A helical leucine near the N terminus marked the binding site on the target, a CMP/dCMP-type deaminase domain-containing protein from the Terrabacteria group. Three residues of the starting nanobody converged on it.

Target sequence: MDFQLLIDAAKQKLGFRQLSQFAEAGSVAAALATADGQIYTGICIDTSCSMGFCAEQAAAAQMITDGQQRVLQMVAINSAGEPIPPCGRCHEFISQLDPTNHNTQVMIAAGKIMTLEELLPVDWKASK

Starting nanobody: AVQLQASGGGFVQPGGSLRLSCAASGFRISHRLIGWFRQAPGKEREFVSAILVIGDITYYADSVKGRFTISRDNSKNTVYLQMNSLRAEDTATYYCARLLPVFSSYTFDPDDADVWGQGTQVTVSS

The predicted pose of the binder on its target:
């Protein structure tokens, strides 16, 4: 399965940028595709006092703002442009948006794709 | 209603130029992959060019590289195909399409389209 269009979109947004003495962004970029074929991108934001958020959350916020919640594909890339797995917080965030997101396909490394369900094999939400 | 409207086709001499337009309605192009395909009589629909609008990332079939340029204008919700140095083999009906990006490998298969525009005829003849 090929995520190259998503990686291309994320690479276009990738790049470290200093926002102020207290904040930086863009060392990680992410792209996601919705079930209806839209592509959203985001970059990480890091702040003093740990008030930043991950690139995946930034992309998802735009998607949610446009009225979508189902994520078909997702990838994040590091500063070298290489796919990396989502952190546990981003994994949980996406999984909470819609029950079908357990099927979201995530590229965790070049050539390696797993579902969110495979990445979270014991889900606290399932036990209620 | 989700629609694509292709226009700008016509009759042109070899070496000439045409600009095709693909106007979208019912959705915004800004987060979409939009492509151009063409079909000559008796042939299958073939990929010409695509643009991933959010990053202005463009793709071209080898047969048109250097001659055709895809672009967009988000304020008009429209994608363009500028065709220069036209040849007889460029004669075809040209279609624009909205492509689902799920399994793209730069081949841009017609089966990946979920919306097709009506065709516009381009005829290159002396």

Every structure and binding outcome below came from computation rather than measurement. Numbering runs sequentially along each chain, not by an antibody scheme.

Initially, binder Tyr59, Ser104 and Phe108 surrounded that leucine, target Leu5, while binder His31 and Arg32 lay along target residues Asp36 to Tyr40. Each mutant was made from, and compared with, the best binder so far, termed the incumbent.

## Mutant 1: position 32

Relative to the starting design, p.Arg32Tyr sharply lowered predicted affinity. In CDR1, Arg32 had formed a salt bridge with target Asp36, hydrogen-bonded to its backbone and rested against target Gln38. The mutant could not be placed reliably, plausibly because tyrosine lacks the complementary charge.

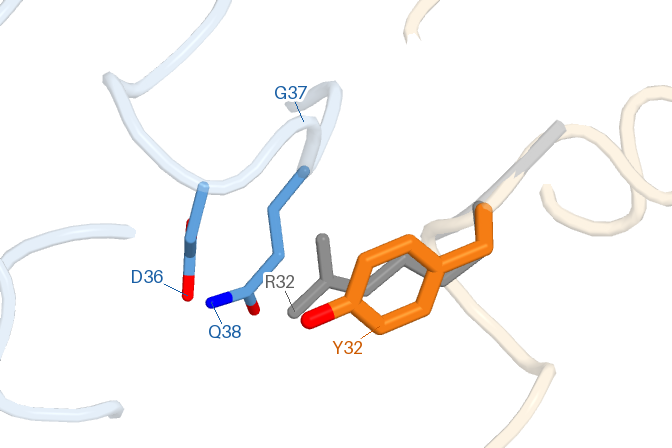
The p.Arg32Tyr substitution (old side chain gray, new orange) beside target Asp36, Gly37 and Gln38 (blue). In every panel, a dashed line is a polar contact in that particular model; the text counts only contacts that most of the models share.

## Mutant 2: positions 104, 106 and 111

Carrying p.Ser104Ala/p.Tyr106Thr/p.Asp111Glu, the nanobody was predicted to bind more strongly and became the incumbent. In CDR3, Ser104 had simply leaned on target Leu5, whereas Ala104 met target Phe3 and Leu6 and formed backbone-to-backbone hydrogen bonds with Gln4 and Leu5. Thr106 lost the tyrosine's hydrogen bond to target Asp8 but kept Gln4 and added Leu5. Neither residue at 111 made lasting contact.

Binder Leu33 and Leu52 also gained target Leu5, while binder Val102 left target Leu72. Smaller side chains may have let the loop settle closer, although no substitution was tested alone.

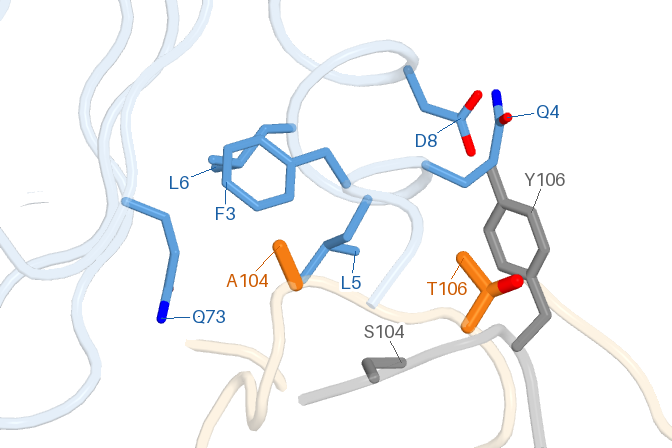
Substitutions p.Ser104Ala/p.Tyr106Thr near target Phe3 to Leu6, with the old binder overlaid on the new pose.

## Mutant 3: position 54

The p.Ile54Val substitution was expected to lower affinity. In CDR2, Ile54 had grazed target Lys13, Ile39 and Thr41; valine packed against Ile39 and made a backbone hydrogen bond to Lys13. However, binder Ala104 lost target Phe3 and both backbone hydrogen bonds, which may have outweighed the local gain.

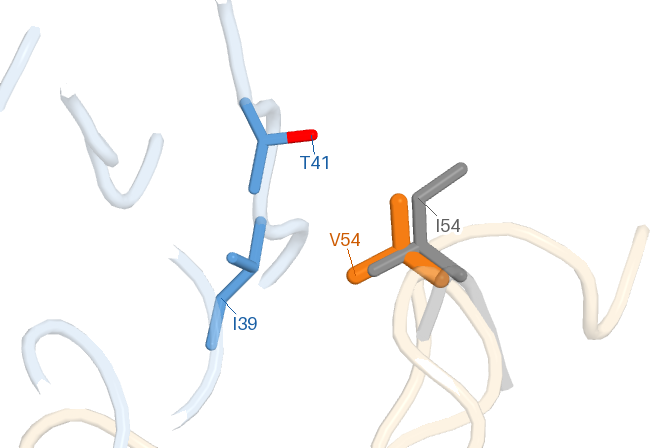
Substitution p.Ile54Val beside target Ile39 and Thr41.

## Mutant 4: position 32

The p.Arg32Gln form gripped the target far less tightly in the model. Glutamine retained contact with target Gln38 but lost both interactions with Asp36, suggesting that a neutral polar group could not replace arginine.

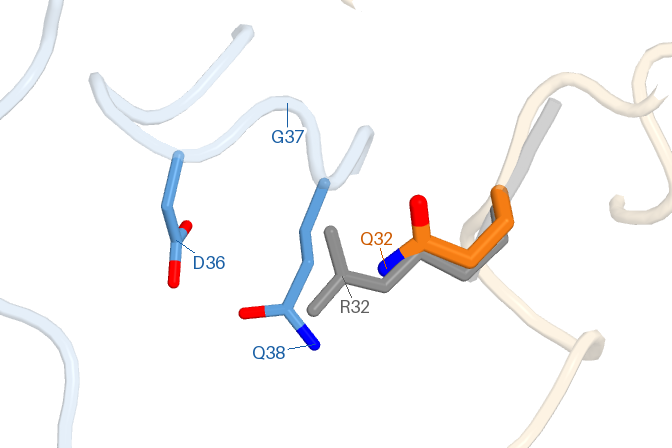
Substitution p.Arg32Gln beside target Asp36 and Gln38.

## Mutant 5: positions 33, 54 and 105

Following p.Leu33Tyr/p.Ile54Leu/p.Ser105Gly, computed binding was severely impaired, and no dependable pose emerged. Binder Leu33 had touched target Leu5, while Ile54 and Ser105 were peripheral. Tyrosine may have crowded the leucine contact, or glycine loosened CDR3.

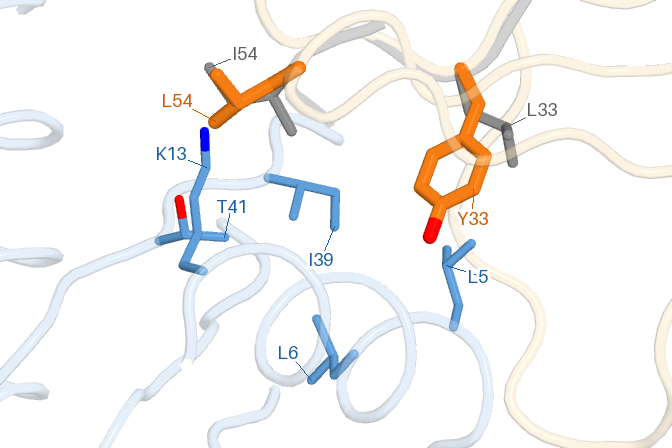
Substitutions p.Leu33Tyr/p.Ile54Leu overlaid on the earlier pose, near target Leu5, Lys13 and Ile39.

## Mutant 6: position 31

With p.His31Asn introduced, the predicted verdict was a large impairment. Like histidine, asparagine lay against target Gln38 and Tyr40 and made both hydrogen bonds to the Ile39 backbone. The contacts therefore did not explain the loss.

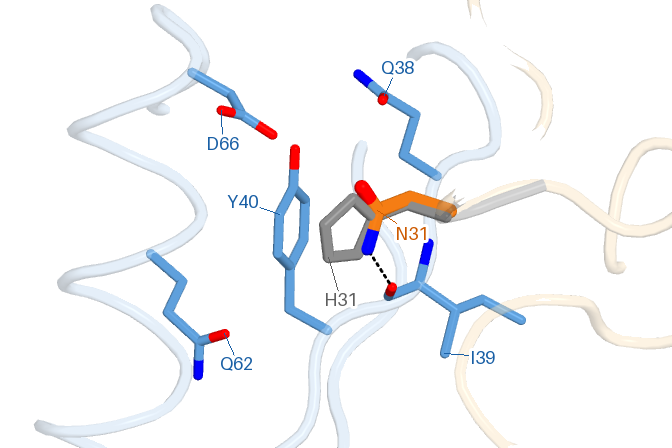
Substitution p.His31Asn beside target Gln38, Ile39 and Tyr40.

## Mutant 7: positions 31, 101 and 103

Against the incumbent, p.His31Phe/p.Pro101Trp/p.Phe103Val greatly reduced predicted affinity, leaving the pose uncertain. Phenylalanine could not supply histidine's side-chain hydrogen bond. Tryptophan may have been too bulky where Pro101 had met target Gly37 and Ile39, and valine too short to reach target Met1 as Phe103 had.

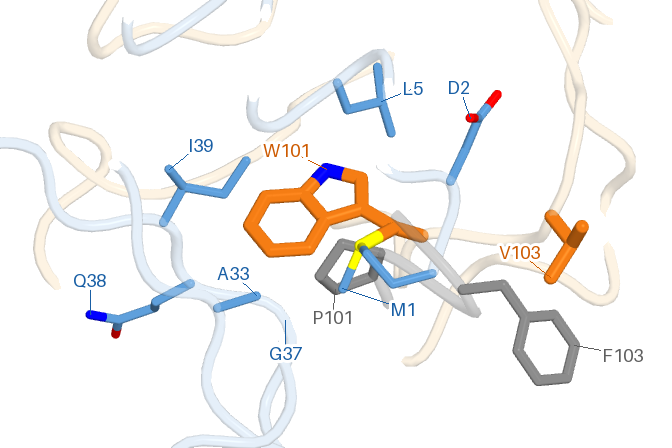
Substitutions p.Pro101Trp/p.Phe103Val near target Met1, Gly37 and Ile39.

## Mutant 8: positions 52, 100 and 104

Bearing p.Leu52Val/p.Leu100Val/p.Ala104Gly, the nanobody was modelled as a much weaker binder and lacked a reliable placement. Leu52 had bridged target Leu5 and Ile39, whereas Leu100 only brushed target Asp36 and Gly37. Shortening that bridge and removing the Ala104 methyl group could both have cost hydrophobic packing.

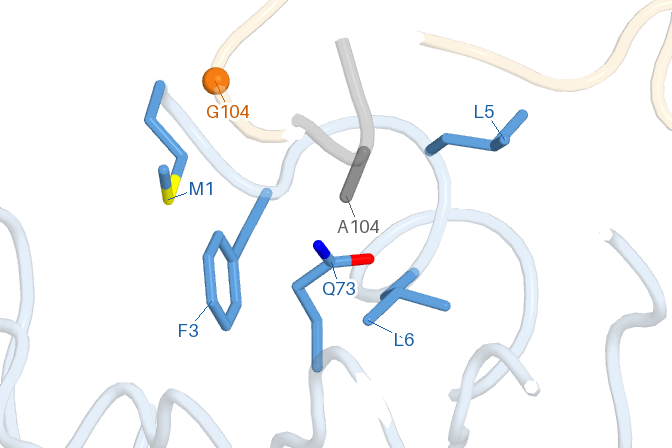
Substitution p.Ala104Gly overlaid on the earlier pose, near target Phe3, Leu5 and Leu6.

## Mutant 9: positions 55, 59 and 105

The combination p.Gly55Ile/p.Tyr59Phe/p.Ser105Ala was expected to lower affinity steeply, and its interface was unresolved. Binder Gly55 and Ser105 had made only glancing contacts, but Tyr59 had covered target Leu5 and hydrogen-bonded to Asp8. Its missing hydroxyl was one possible cause.

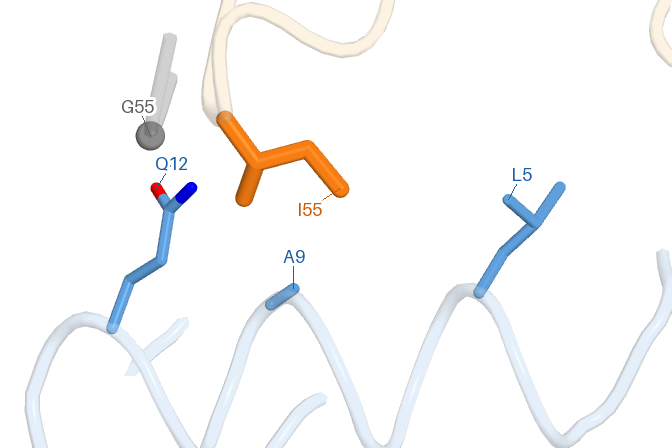
Substitution p.Gly55Ile near target Leu5, Ala9 and Gln12.

## Mutant 10: position 59

The p.Tyr59Phe form was predicted to hold the target far less tightly, again without a trustworthy pose. Removing the hydroxyl alone was thus sufficient, implicating the hydrogen bond to target Asp8.

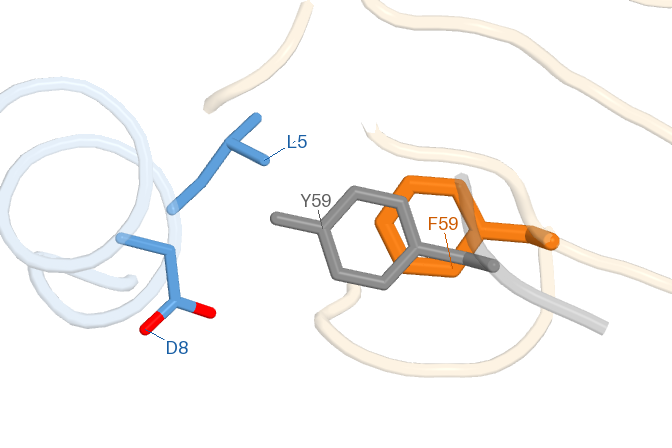
Substitution p.Tyr59Phe beside target Leu5 and Asp8.

## Mutant 11: positions 54, 57 and 102

After p.Ile54Val/p.Ile57Val/p.Val102Leu, computed binding improved, and this mutant became the incumbent. Val54 again engaged target Lys13 and Ile39, but this time binder Ala104 kept its contacts. Val57 stayed on target Asp8 and exchanged Ala9 for Gln12, while position 102 remained without stable contact. Since p.Ile54Val alone had been unfavorable, its effect apparently depended on the accompanying substitutions.

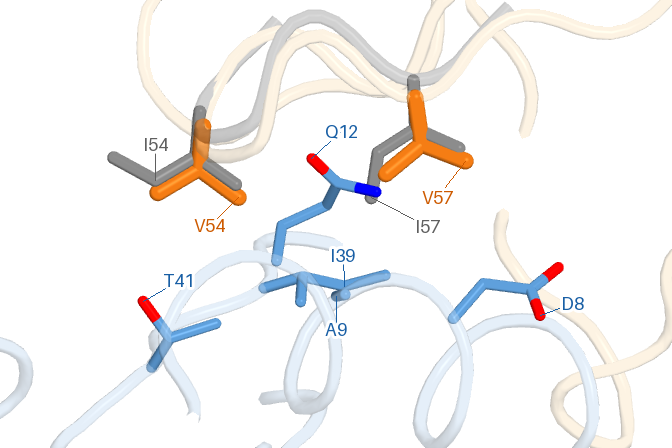
Substitutions p.Ile54Val/p.Ile57Val near target Asp8, Gln12 and Ile39.

## Mutant 12: position 55

When p.Gly55Ala was introduced, the prediction was an improvement, and the substitution was carried forward. Glycine had skimmed target Gln12 and Lys13, whereas alanine nestled against Ala9 and Gln12. Its methyl group probably filled a small gap beside the helix.

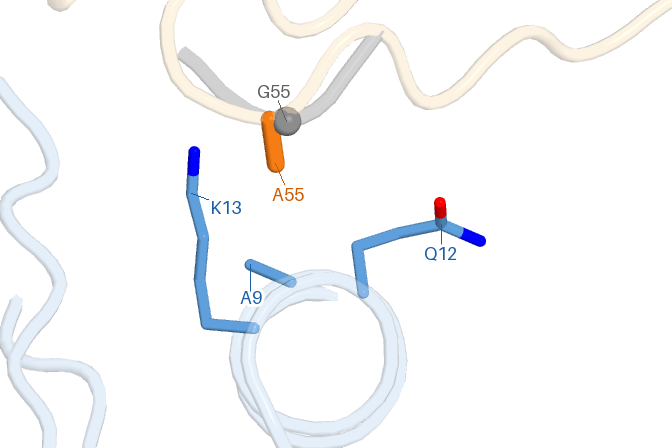
Substitution p.Gly55Ala beside target Ala9, Gln12 and Lys13.

## Mutant 13: positions 31, 57 and 104

Compared with the incumbent, p.His31Tyr/p.Val57Arg/p.Ala104Val sharply lowered predicted affinity and gave no credible complex. All three enlarged side chains already in contact, so crowding was plausible, for example where branched valine replaced the alanine against target Phe3 and Leu6.

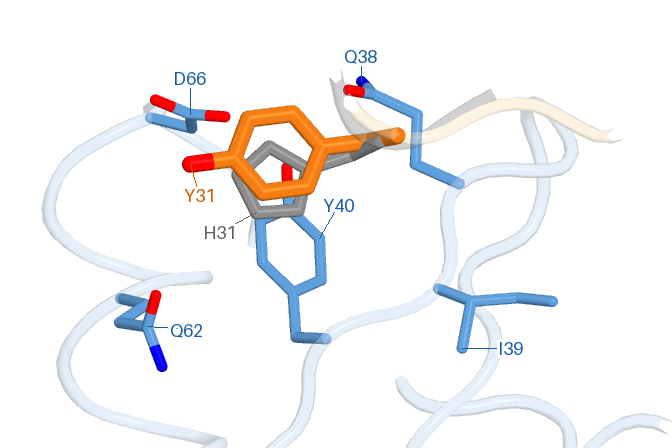
Substitution p.His31Tyr near target Gln38, Ile39 and Tyr40.

## Mutant 14: positions 32, 33 and 55

Carrying p.Arg32Lys/p.Leu33Ile/p.Ala55Phe, the binder was predicted to be far weaker and could not be positioned with confidence. Lysine preserved the charge suited to target Asp36, but not arginine's hydrogen-bonding geometry. Altered branching beside target Leu5, or a ring against Ala9 and Gln12, could equally have been responsible.

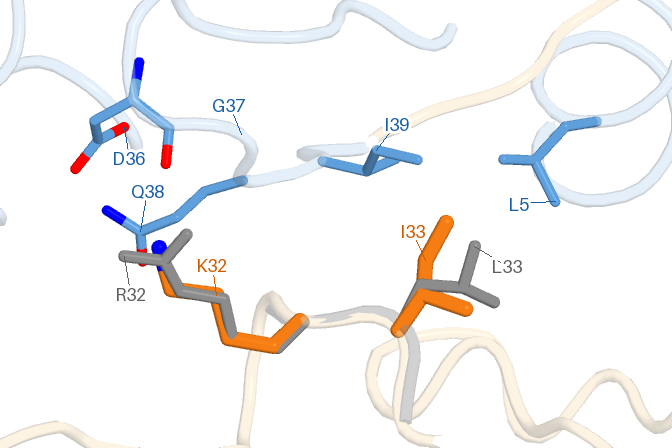
Substitutions p.Arg32Lys/p.Leu33Ile overlaid on the earlier pose, near target Leu5 and Asp36.

## Mutant 15: positions 33, 104 and 106

Together, p.Leu33Lys/p.Ala104Met/p.Thr106Pro were expected to reduce affinity greatly, and the binding mode was undetermined. All three original residues had engaged target Leu5. Lysine may have brought charge to that nonpolar patch, methionine excess bulk, and proline backbone strain.

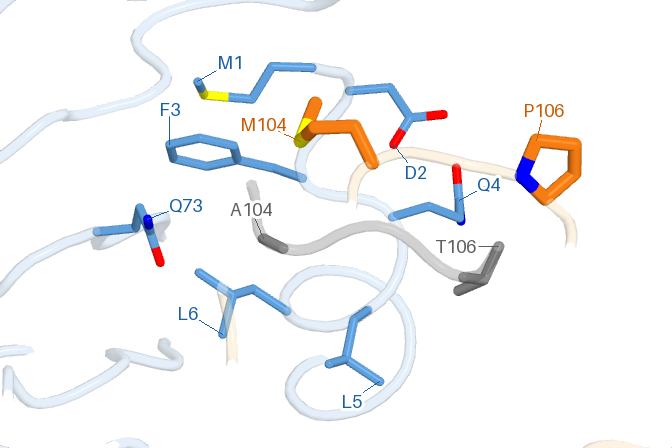
Substitutions p.Ala104Met/p.Thr106Pro overlaid on the earlier pose, near target Met1 to Leu6.

## Mutant 16: positions 31, 33 and 103

The p.His31Tyr/p.Leu33Phe/p.Phe103Ser form bound far less tightly in the model, with no settled pose. Larger rings may have fitted poorly against target Tyr40 and Leu5, while serine offered little nonpolar surface to target Met1.

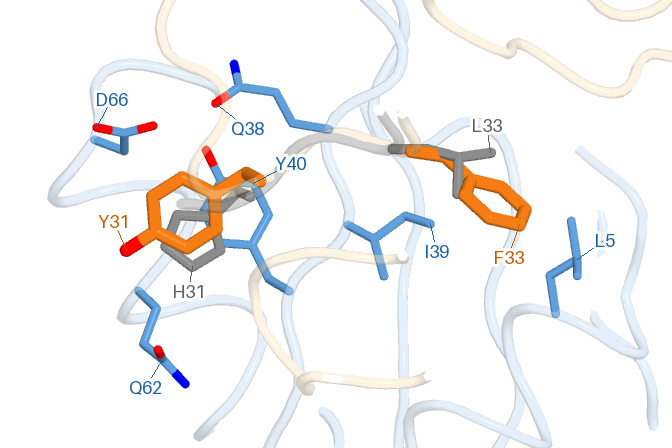
Substitutions p.His31Tyr/p.Leu33Phe near target Leu5, Gln38 and Tyr40.

## Mutant 17: position 103

Following p.Phe103Val, predicted binding was impaired. Valine lost the contact with target Met1. Binder Leu52 also left target Leu5, and binder Ala104 lost target Phe3 and its hydrogen bond to Gln4, although binder Leu102 gained target Leu72. The phenyl ring may therefore have helped seat the surrounding interface.

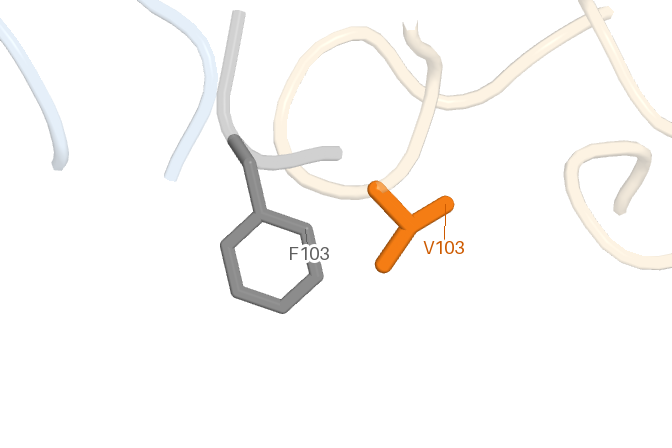
Substitution p.Phe103Val, with the old binder overlaid on the new pose and no target residue close enough to draw.

## Mutant 18: positions 55, 59 and 104

For p.Ala55Gly/p.Tyr59Phe/p.Ala104Ser, the computed verdict was severe impairment, without a reliable structure. The mutant reverted two alanines that had packed against the target and removed the hydroxyl bonded to target Asp8. Judging from mutant 10, that removal alone could have sufficed.

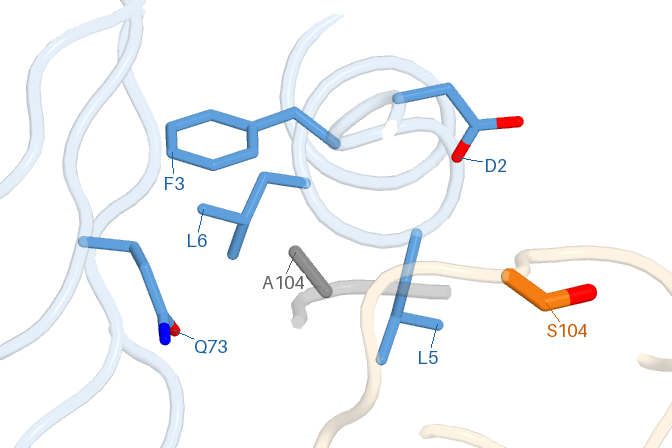
Substitution p.Ala104Ser overlaid on the earlier pose, near target Phe3, Leu5 and Leu6.

## What the predictions favored

The best design was mutant 12, predicted to bind far better than the start through a confidently modelled interface. It carried p.Ile54Val/p.Gly55Ala/p.Ile57Val/p.Val102Leu/p.Ser104Ala/p.Tyr106Thr/p.Asp111Glu.

Final sequence: AVQLQASGGGFVQPGGSLRLSCAASGFRISHRLIGWFRQAPGKEREFVSAILVVADVTYYADSVKGRFTISRDNSKNTVYLQMNSLRAEDTATYYCARLLPLFASTTFDPEDADVWGQGTQVTVSS

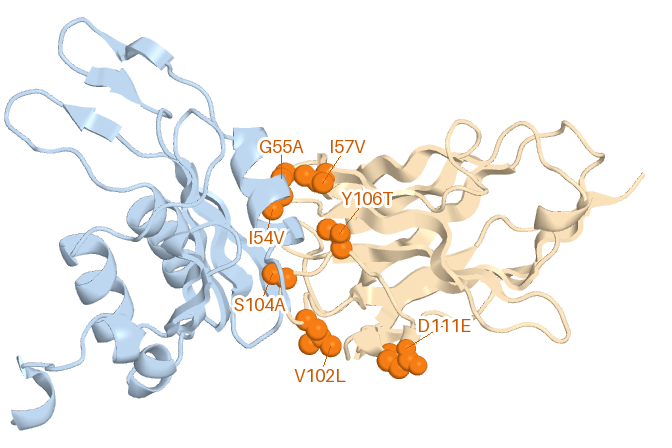
The final complex, with the target pale blue, the binder pale orange and side chains differing from the start as orange spheres.

The predictions favored three polar anchors on the binder: His31 at the target's Ile39 backbone, Arg32 at its Asp36, and Tyr59 at its Asp8. Around these they favored nonpolar packing, with binder Leu33 and Leu52 on target Leu5, binder Pro101 on target Gly37 and Ile39, and binder Phe103 on target Met1. Of those four, only Phe103 was tested alone.

Compact side chains suited the target's N-terminal helix: alanine at binder position 55 and, on evidence from combinations, Val57, Ala104 and Thr106. The predictions argued against replacing an anchor even conservatively, shortening Phe103, or combining substitutions that added bulk or charge around target Leu5.